Q: The target is the photosystem II reaction center protein Psb28 from a eukaryote, with this sequence: MKAVIQFIKGIEETTIPIINITRSTDGSTGTATFTFEDASIFYTIVSPESEITGMFLIDKEGTLSTRDINAKFIQGKPKTLQAIYIMKNAEAWDRFMRFMERYSDENDLTFIRA

The starting design is an 88-residue minibinder: NSSSSSPAILKSFKLKDDDDDSESIREAILDLFDKLGLFDENGNPKITEEQFLEIKRAFEEKFGGNKKARAAFRIFFSLFLILLRKNQ

Here is the predicted structure of the unmutated complex.
């Protein structure tokens, strides 16, 4: 029910990302880039079988996911996790924007800018 | 196996008894990886996936019975593998 972001099933990512969203000139496609600085998952003890394979955006309507993720290390330590979510059509755009509204609402975010 | 430049450091590395301080374990593992020289000066991987898998295997051999060490190492391994795959 709560709008959450996960990298490992069942573990809520609590770091609020910087999200940059772009839309094609005809409005038919879009790209959202999520950037997590010092993601909480970096500091979480998980089961030994766990693996980060993507990013999951989860709310009451279900799960949106992407496998397009990148990690950045600085001085041998993980610092940034970035995920790219692509919206192939207007329906996907509208669905993603409903997730974003819920996520922003649930986190009382007044400074997240699309 | 002494043909890899990394496993000797793993053999000398000791993980302290844990009192549920997961941050302590994570920092020890991160210090170990810094000593293994996994990155160049620009933060790009300095080792191949084959070399990384050797290090992973050596770690699992040494710490396979320590659930907290394996769990902490799991996240680092996942992130480093993601980095290697993006750098081909």
């Amino acid at each position: 029910m709560k709008a959450v972001i996960q990298f490992i099933k069942g573990i809520e990512e609590t770091t609020i990302p910087i999200i940059n969203i772009t839309r094609s000139t005809d409005g038919s496609t879009g790209t959202a880039t999520f950037t997590f600085e010092d993601a909480s998952i970096f500091y979480t003890i998980v089961s030994p079988e766990s693996e980060i394979t993507g990013m999951f955006l989860i709310d009451k309507e279900g799960t949106l996911s992407t496998r397009d993720i990148n990690a950045k290390f600085i001085q041998g330590k993980p610092k940034t996790l970035q995920a790219i979510y692509i919206m192939k059509n207007a329906e996907a755009w509208d669905r993603f924007m409903r997730f974003m509204e819920r996520y922003s609402d649930e986190n009382d975010l007044t400074f997240i800018r699309a | 196996n002494s043909s890899s430049s990394s496993p000797a450091i793993l053999k000398s590395f000791k993980l302290k008894d844990d009192d549920d301080d997961s941050e302590s374990i994570r920092e020890a593992i991160l210090d170990l990886f810094d000593k293994l020289g996994l990155f160049d000066e620009n933060g790009n991987p300095k080792i191949t996936e084959e070399q990384f898998l050797e290090i992973k295997r050596a770690f699992e051999e040494k710490f396979g019975g320590n659930k907290k060490a394996r769990a902490a190492f799991r996240i680092f391994f996942s992130l480093f593998l993601i980095l290697l795959r993006k750098n081909q």

What is the site like?

A: It spans a short helix and loop of the target, from I41 to I52, and a neighboring strand region, from I69 to L81. The binder lays its fourth helix across both, with its second helix alongside. All the structures and changes in binding described here are computed predictions, not measurements.

Q: Taking the start as the working design, what does the binder mutant R26->K + I82->D do?

A: Predicted affinity decreases sharply. Binder R26 hydrogen-bonds to the backbone of target F42 and Y43, while binder I82 rests against target I52, I69 and N70. The mutant cannot be placed reliably. A charge beside those isoleucines is plausibly costly, but either mutation could contribute.

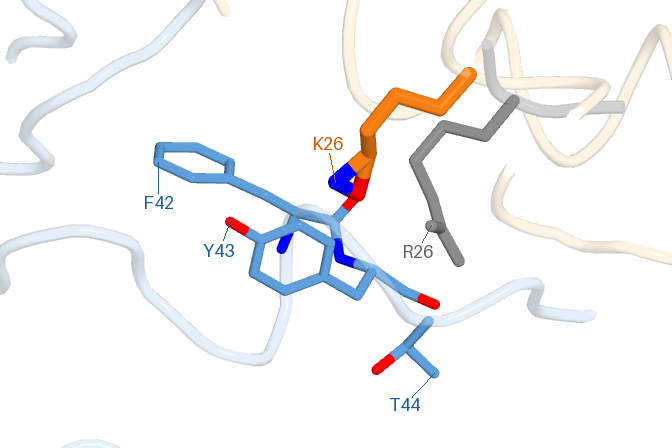
R26->K near target F42, Y43 and T44, with the old side chain gray, the new one orange and target residues blue. The close-ups each come from a single predicted structure, whose polar contacts are dashed; the discussion ignores those that don't recur across predictions.

Q: What about D34->H + L79->Y?

A: It is predicted to be deleterious. Binder D34 has no stable partner on the target, but L79, on the fourth helix, nestles among target F42, I52, A71, F73, P78 and L81. No dependable complex emerges, so it is only an inference that tyrosine is too bulky for this hydrophobic pocket.

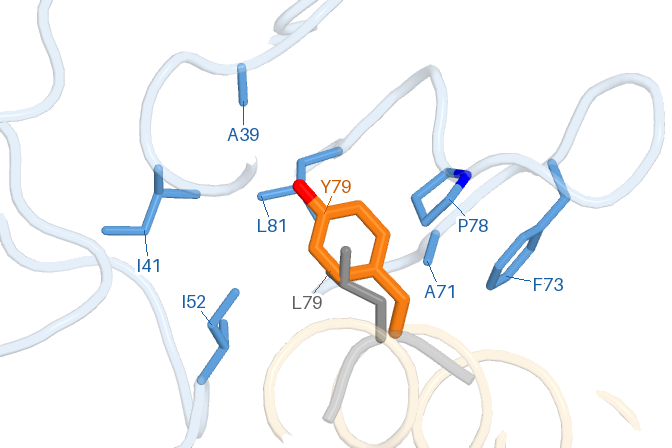
L79->Y among target I52, A71, F73, P78 and L81.

Q: And A71->M + L79->F?

A: This is also a poorer predicted binder, with an uncertain placement. Binder A71 only grazes target I45 and V46. Phenylalanine lacks tyrosine's hydroxyl, which suggests the pocket around binder 79 selects for shape as well as hydrophobicity, although the methionine could be responsible too.

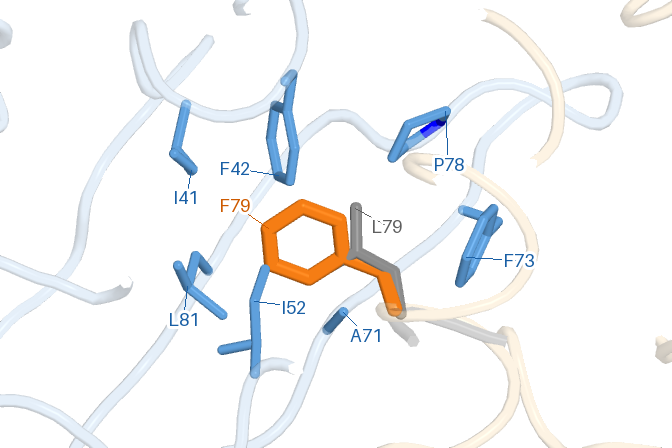
L79->F among target F42, I52, F73 and L81.

Q: How does R74->S + I82->Y fare?

A: The predicted effect is negative. Binder R74 lies along the target loop, hydrogen-bonding to the backbone of P48 and S50 and forming a salt bridge with E51. Serine is probably too short to replace it, and tyrosine may crowd position 82, but the new contacts cannot be established.

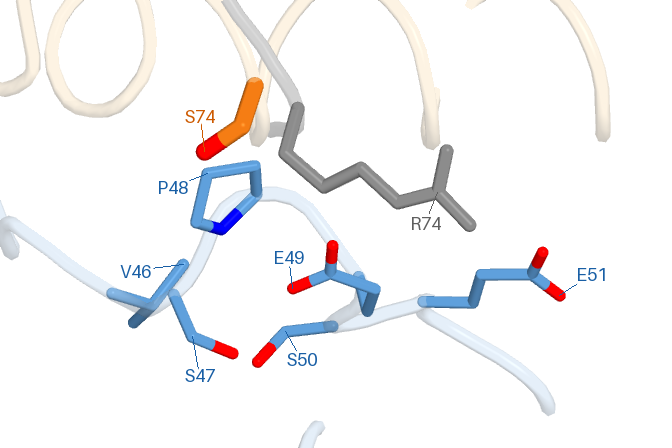
R74->S beside target V46, P48, S50 and E51.

Q: What happens with S22->D + R26->F?

A: Predicted affinity increases, and this becomes the working design. Binder 26 trades its backbone hydrogen bonds for packing against target Y43, T44 and I45. D22 only brushes target I45, where serine sat closer, and binder I75 gains target F42. An aromatic ring may suit this partly nonpolar surface, though neither mutation is tested alone.

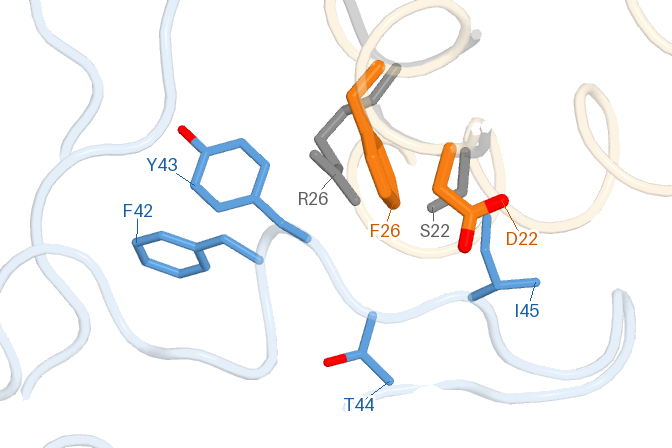
R26->F and S22->D near target Y43, T44 and I45.

Q: What of N44->K + L83->F + K86->N?

A: It is predicted to be beneficial, and all three are carried forward. Binder F83 keeps leucine's contact with target F73 and adds target A71, which binder L79 gives up. Position 86 exchanges a salt bridge with target D68 for hydrogen bonds to target N70 and the I69 backbone, so a short amide may fit this strand well. Binder 44 stays off the interface, and the credit cannot be divided.

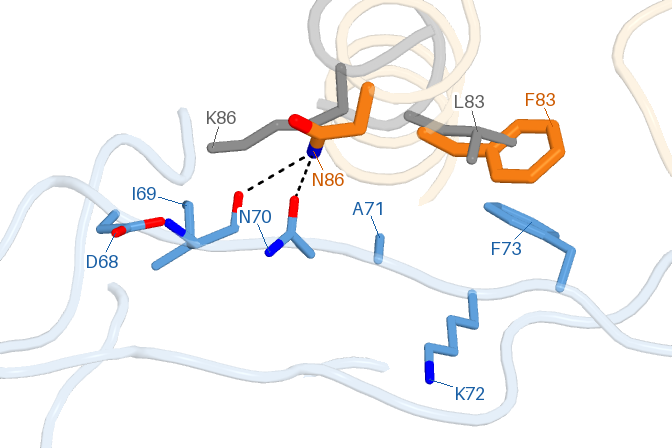
K86->N and L83->F along target D68 to F73.

Q: How about F39->W + A72->Y?

A: The predicted effect is strongly negative, and the binder has no reliable position. Its loop residue F39 normally leans on target F73 and G76, while its A72 just reaches target I45. Both replacements are larger, and one or both may lack room.

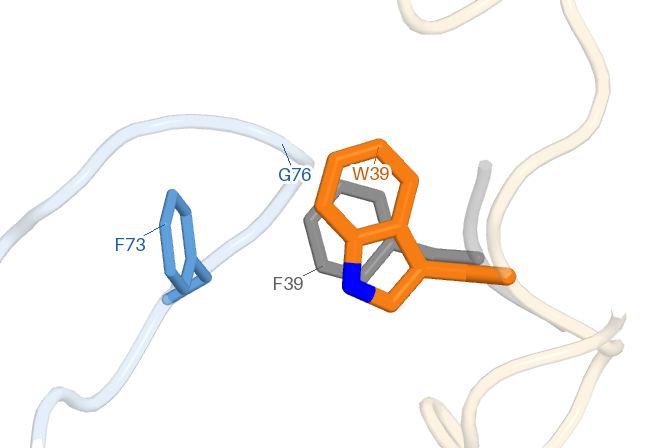
F39->W beside target F73 and G76.

Q: What does F26->G + F83->E do?

A: It is a far poorer predicted binder, with no trustworthy complex. Glycine removes the ring covering target Y43, T44 and I45, and glutamate puts a charge where the other ring meets target A71 and F73. Losing nonpolar packing on both sides of the site is a likely cause.

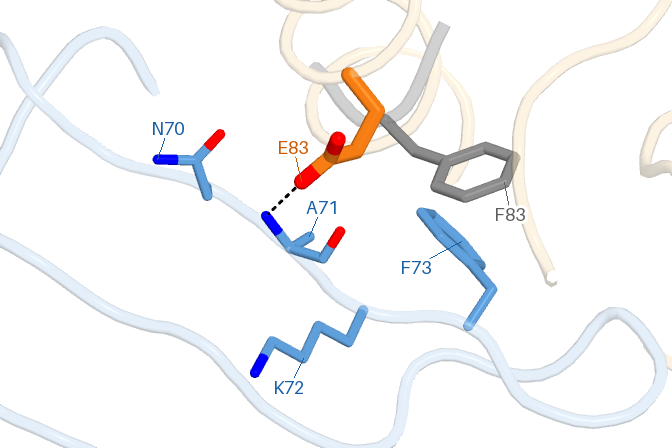
F83->E near target N70, A71, K72 and F73.

Q: And L30->M + A71->H + N86->T?

A: Predicted affinity decreases greatly. In the working design, L30 touches target K77, A71 sits against target P48, and N86 hydrogen-bonds to target I69 and N70. Histidine might crowd the loop and threonine might miss those bonds, but the mutant's placement is too uncertain to tell.

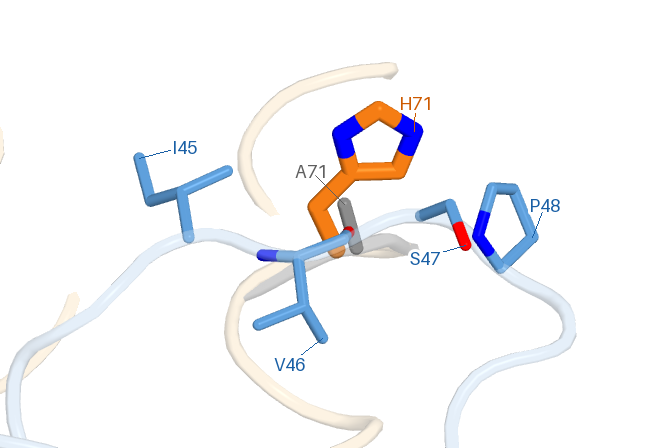
Binder A71->H beside target I45, V46, S47 and P48.

Q: What is the outcome for F26->K + I75->V?

A: It is predicted to be deleterious. Binder I75 reaches target I8, I41, F42, V46 and I52, whereas the smaller valine keeps only V46. Binder K26 gains a hydrogen bond to the target Y43 backbone but loses T44 and I45. That bond apparently does not make up for the thinner packing.

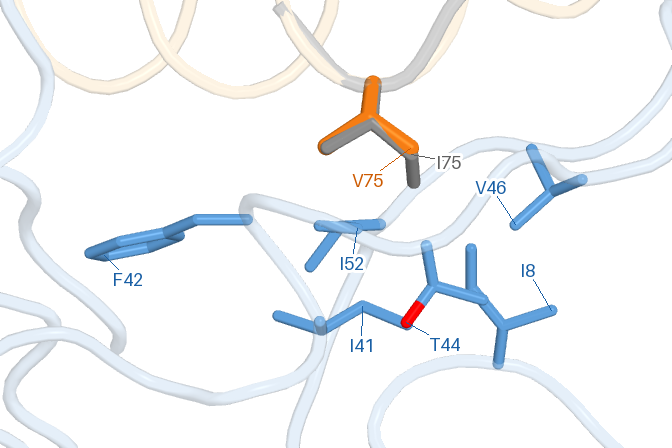
I75->V among target I8, I41, F42, V46 and I52.

Q: How does F26->I + F33->W compare?

A: It is predicted to be neutral, so the working design stays. Binder I26 retains target I45 but loses Y43 and T44. W33 keeps the contact with target F73 and adds a hydrogen bond to the target G76 backbone, while binder D34 forms a salt bridge with target K77. Gains and losses may cancel.

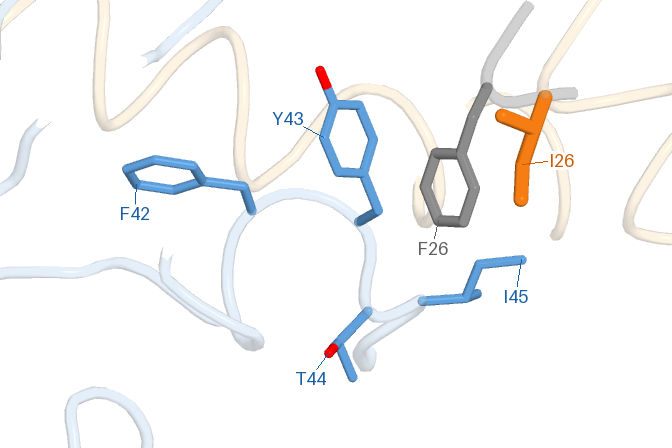
F26->I near target Y43, T44 and I45.

Q: What about E27->K + G64->A?

A: This is a better predicted binder and the new working design. Neither position contacts the target steadily, before or after. Elsewhere, binder K67 picks up target P48, R74 picks up target E49, and D22 leaves target I45. These shifts do not clearly explain the gain.

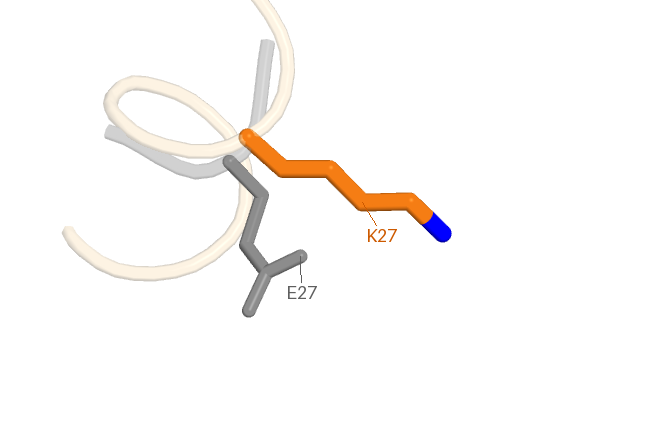
E27->K, with no target residue close enough to draw.

Q: And D31->K + E60->L?

A: Predicted affinity decreases. Both positions, on the binder's second and third helices, remain off the interface. Binder D22 regains target I45 and K56 forms a salt bridge with target E51, so the contacts do not account for the loss.

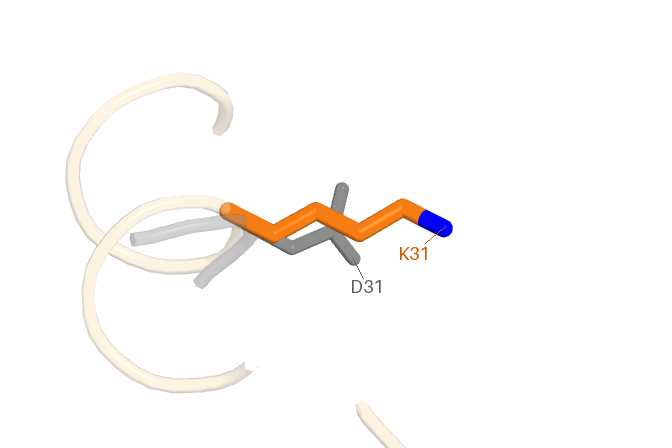
D31->K, with no target residue near enough to show.

Q: What comes of S3->L + I9->A?

A: Predicted affinity is essentially unchanged, and the mutations are not kept. Both lie in the binder's first helix, where neither the old nor the new side chains engage the target consistently.

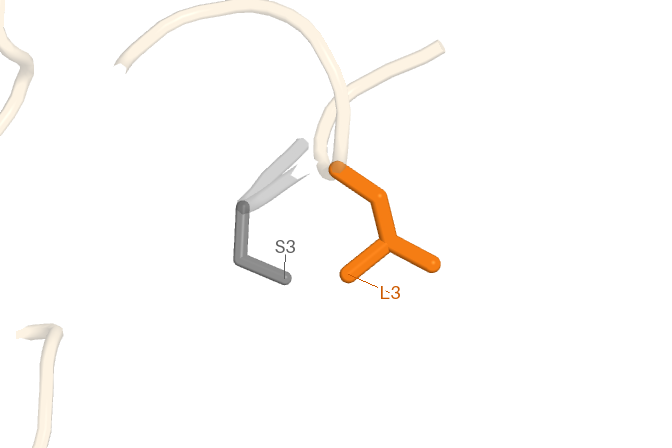
S3->L, with no target residue in drawing range.

Q: How does F76->R + F80->Y do?

A: The predicted effect is neutral, leaving the working design as it is. Binder 76 keeps target P78 but loses Y43, and binder I75 loses target F42. Y80 meets target F73 as phenylalanine does, so either ring seems acceptable there.

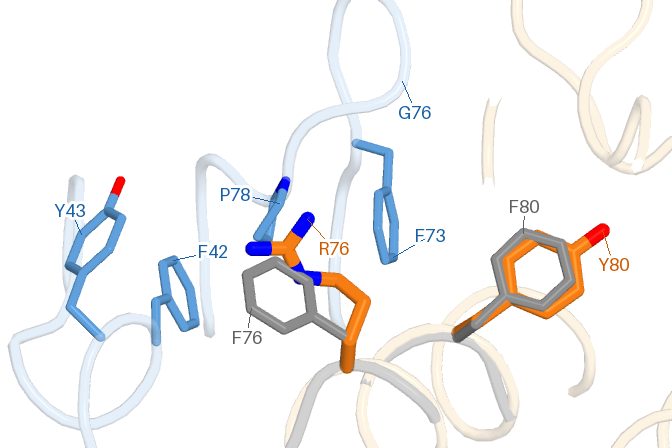
F76->R and F80->Y near target F42, Y43, F73 and P78.

Q: What if the pair is F63->L + F76->R?

A: That is a poorer predicted binder. R76 again keeps only target P78. Binder R74 loses target P48 and I75 loses target I41 and F42, although D22 regains target I45. Binder 63 has no steady target contact either way, so leucine might act through the binder's internal packing.

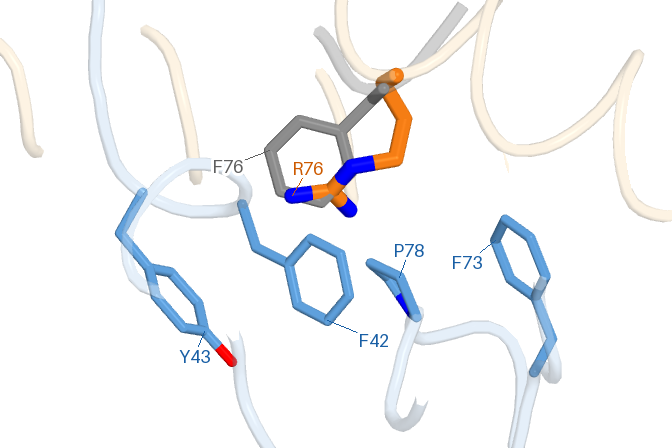
F76->R near target F42, Y43, F73 and P78.

Q: And A72->I + F76->S + S78->R?

A: It is predicted to be strongly deleterious, and no credible complex forms. Binder S78 hydrogen-bonds to the target I52 backbone, A72 skims target I45, and F76 rests on target Y43 and P78. Enlarging the two small residues may push the helix away, while serine at 76 offers little packing.

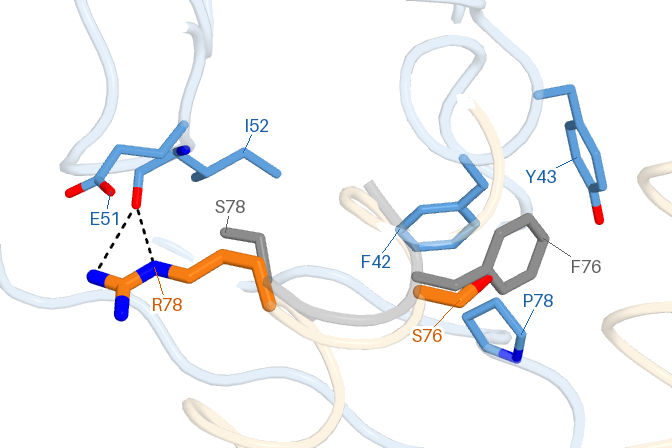
S78->R and F76->S near target Y43, E51, I52 and P78.

Q: What does I75->M + F80->I give?

A: A large decrease in predicted affinity. Binder I75 fills the patch around target I41, F42 and V46, and F80 meets target F73. The mutant's contacts are unresolved, but both replacements are hydrophobic, which suggests that shape matters at one or both positions.

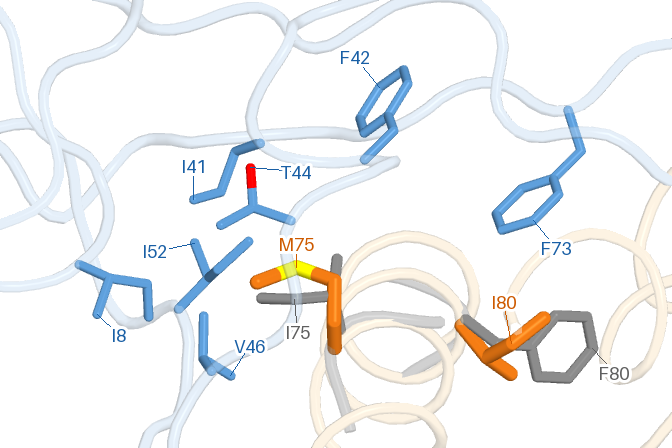
I75->M and F80->I near target I41, F42, V46, I52 and F73.

Q: How about L30->D + F76->R?

A: The predicted effect is positive, and both mutations are kept. Binder D30 touches target K77 as leucine does, and R76 keeps target P78 while exchanging Y43 packing for a hydrogen bond to the target F42 backbone. Binder D22 and S78 gain target I45 and E51 respectively, while R74 and I75 shed some packing. Since R76 brings no gain with its other partners, aspartate's charge near the lysine may matter, though no salt bridge is modelled.

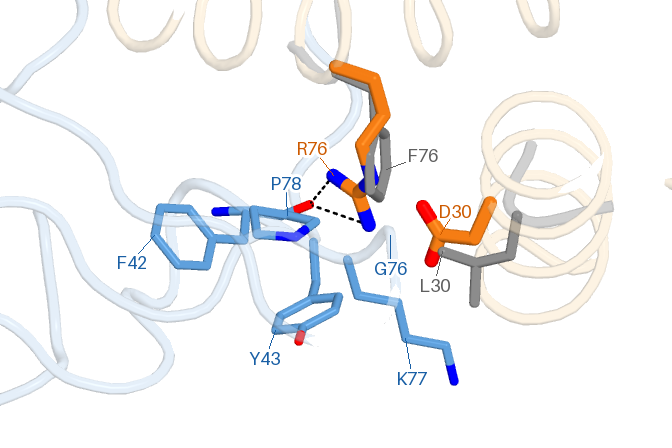
F76->R and L30->D near target F42, Y43, K77 and P78.

Q: Which design is best overall?

A: That one, a far better predicted binder than the start. It carries S22->D + R26->F + E27->K + L30->D + N44->K + G64->A + F76->R + L83->F + K86->N, giving: NSSSSSPAILKSFKLKDDDDDDESIFKAIDDLFDKLGLFDENGKPKITEEQFLEIKRAFEEKFAGNKKARAAFRIRFSLFLIFLRNNQ

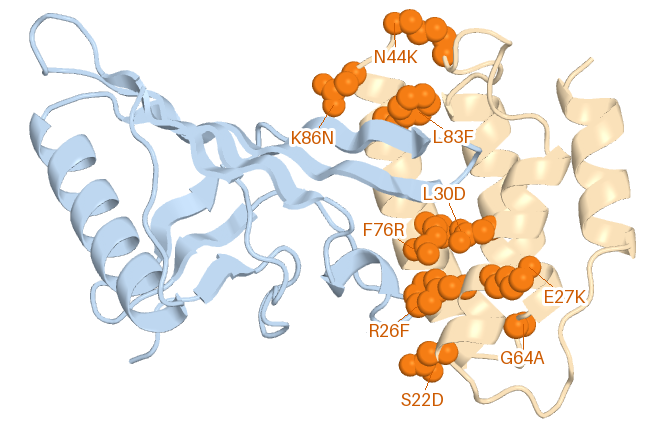
The final complex, with the target pale blue, the binder pale orange and side chains that differ from the start as orange spheres.

Q: What does this target want from a binder?

A: The predictions favor a helix with branched hydrophobic side chains at binder 75, 79 and 82, facing the surface around target F42 and I52, and aromatic rings at 80 and 83 against target F73. Polar binder residues frame this core: R74 pairs with target E51, while R76, S78 and N86 hydrogen-bond to the target backbone. Nearby, the favored design places F26 on target Y43 to I45, D30 beside target K77 and F39 on target F73.

They disfavor mutants with rings at binder 79, valine or methionine at 75, acids at 82 or 83, serine at 74, or bulky replacements for the small residues at 71, 72 and 78. Because the mutations all come in combinations, each single-position preference remains an inference.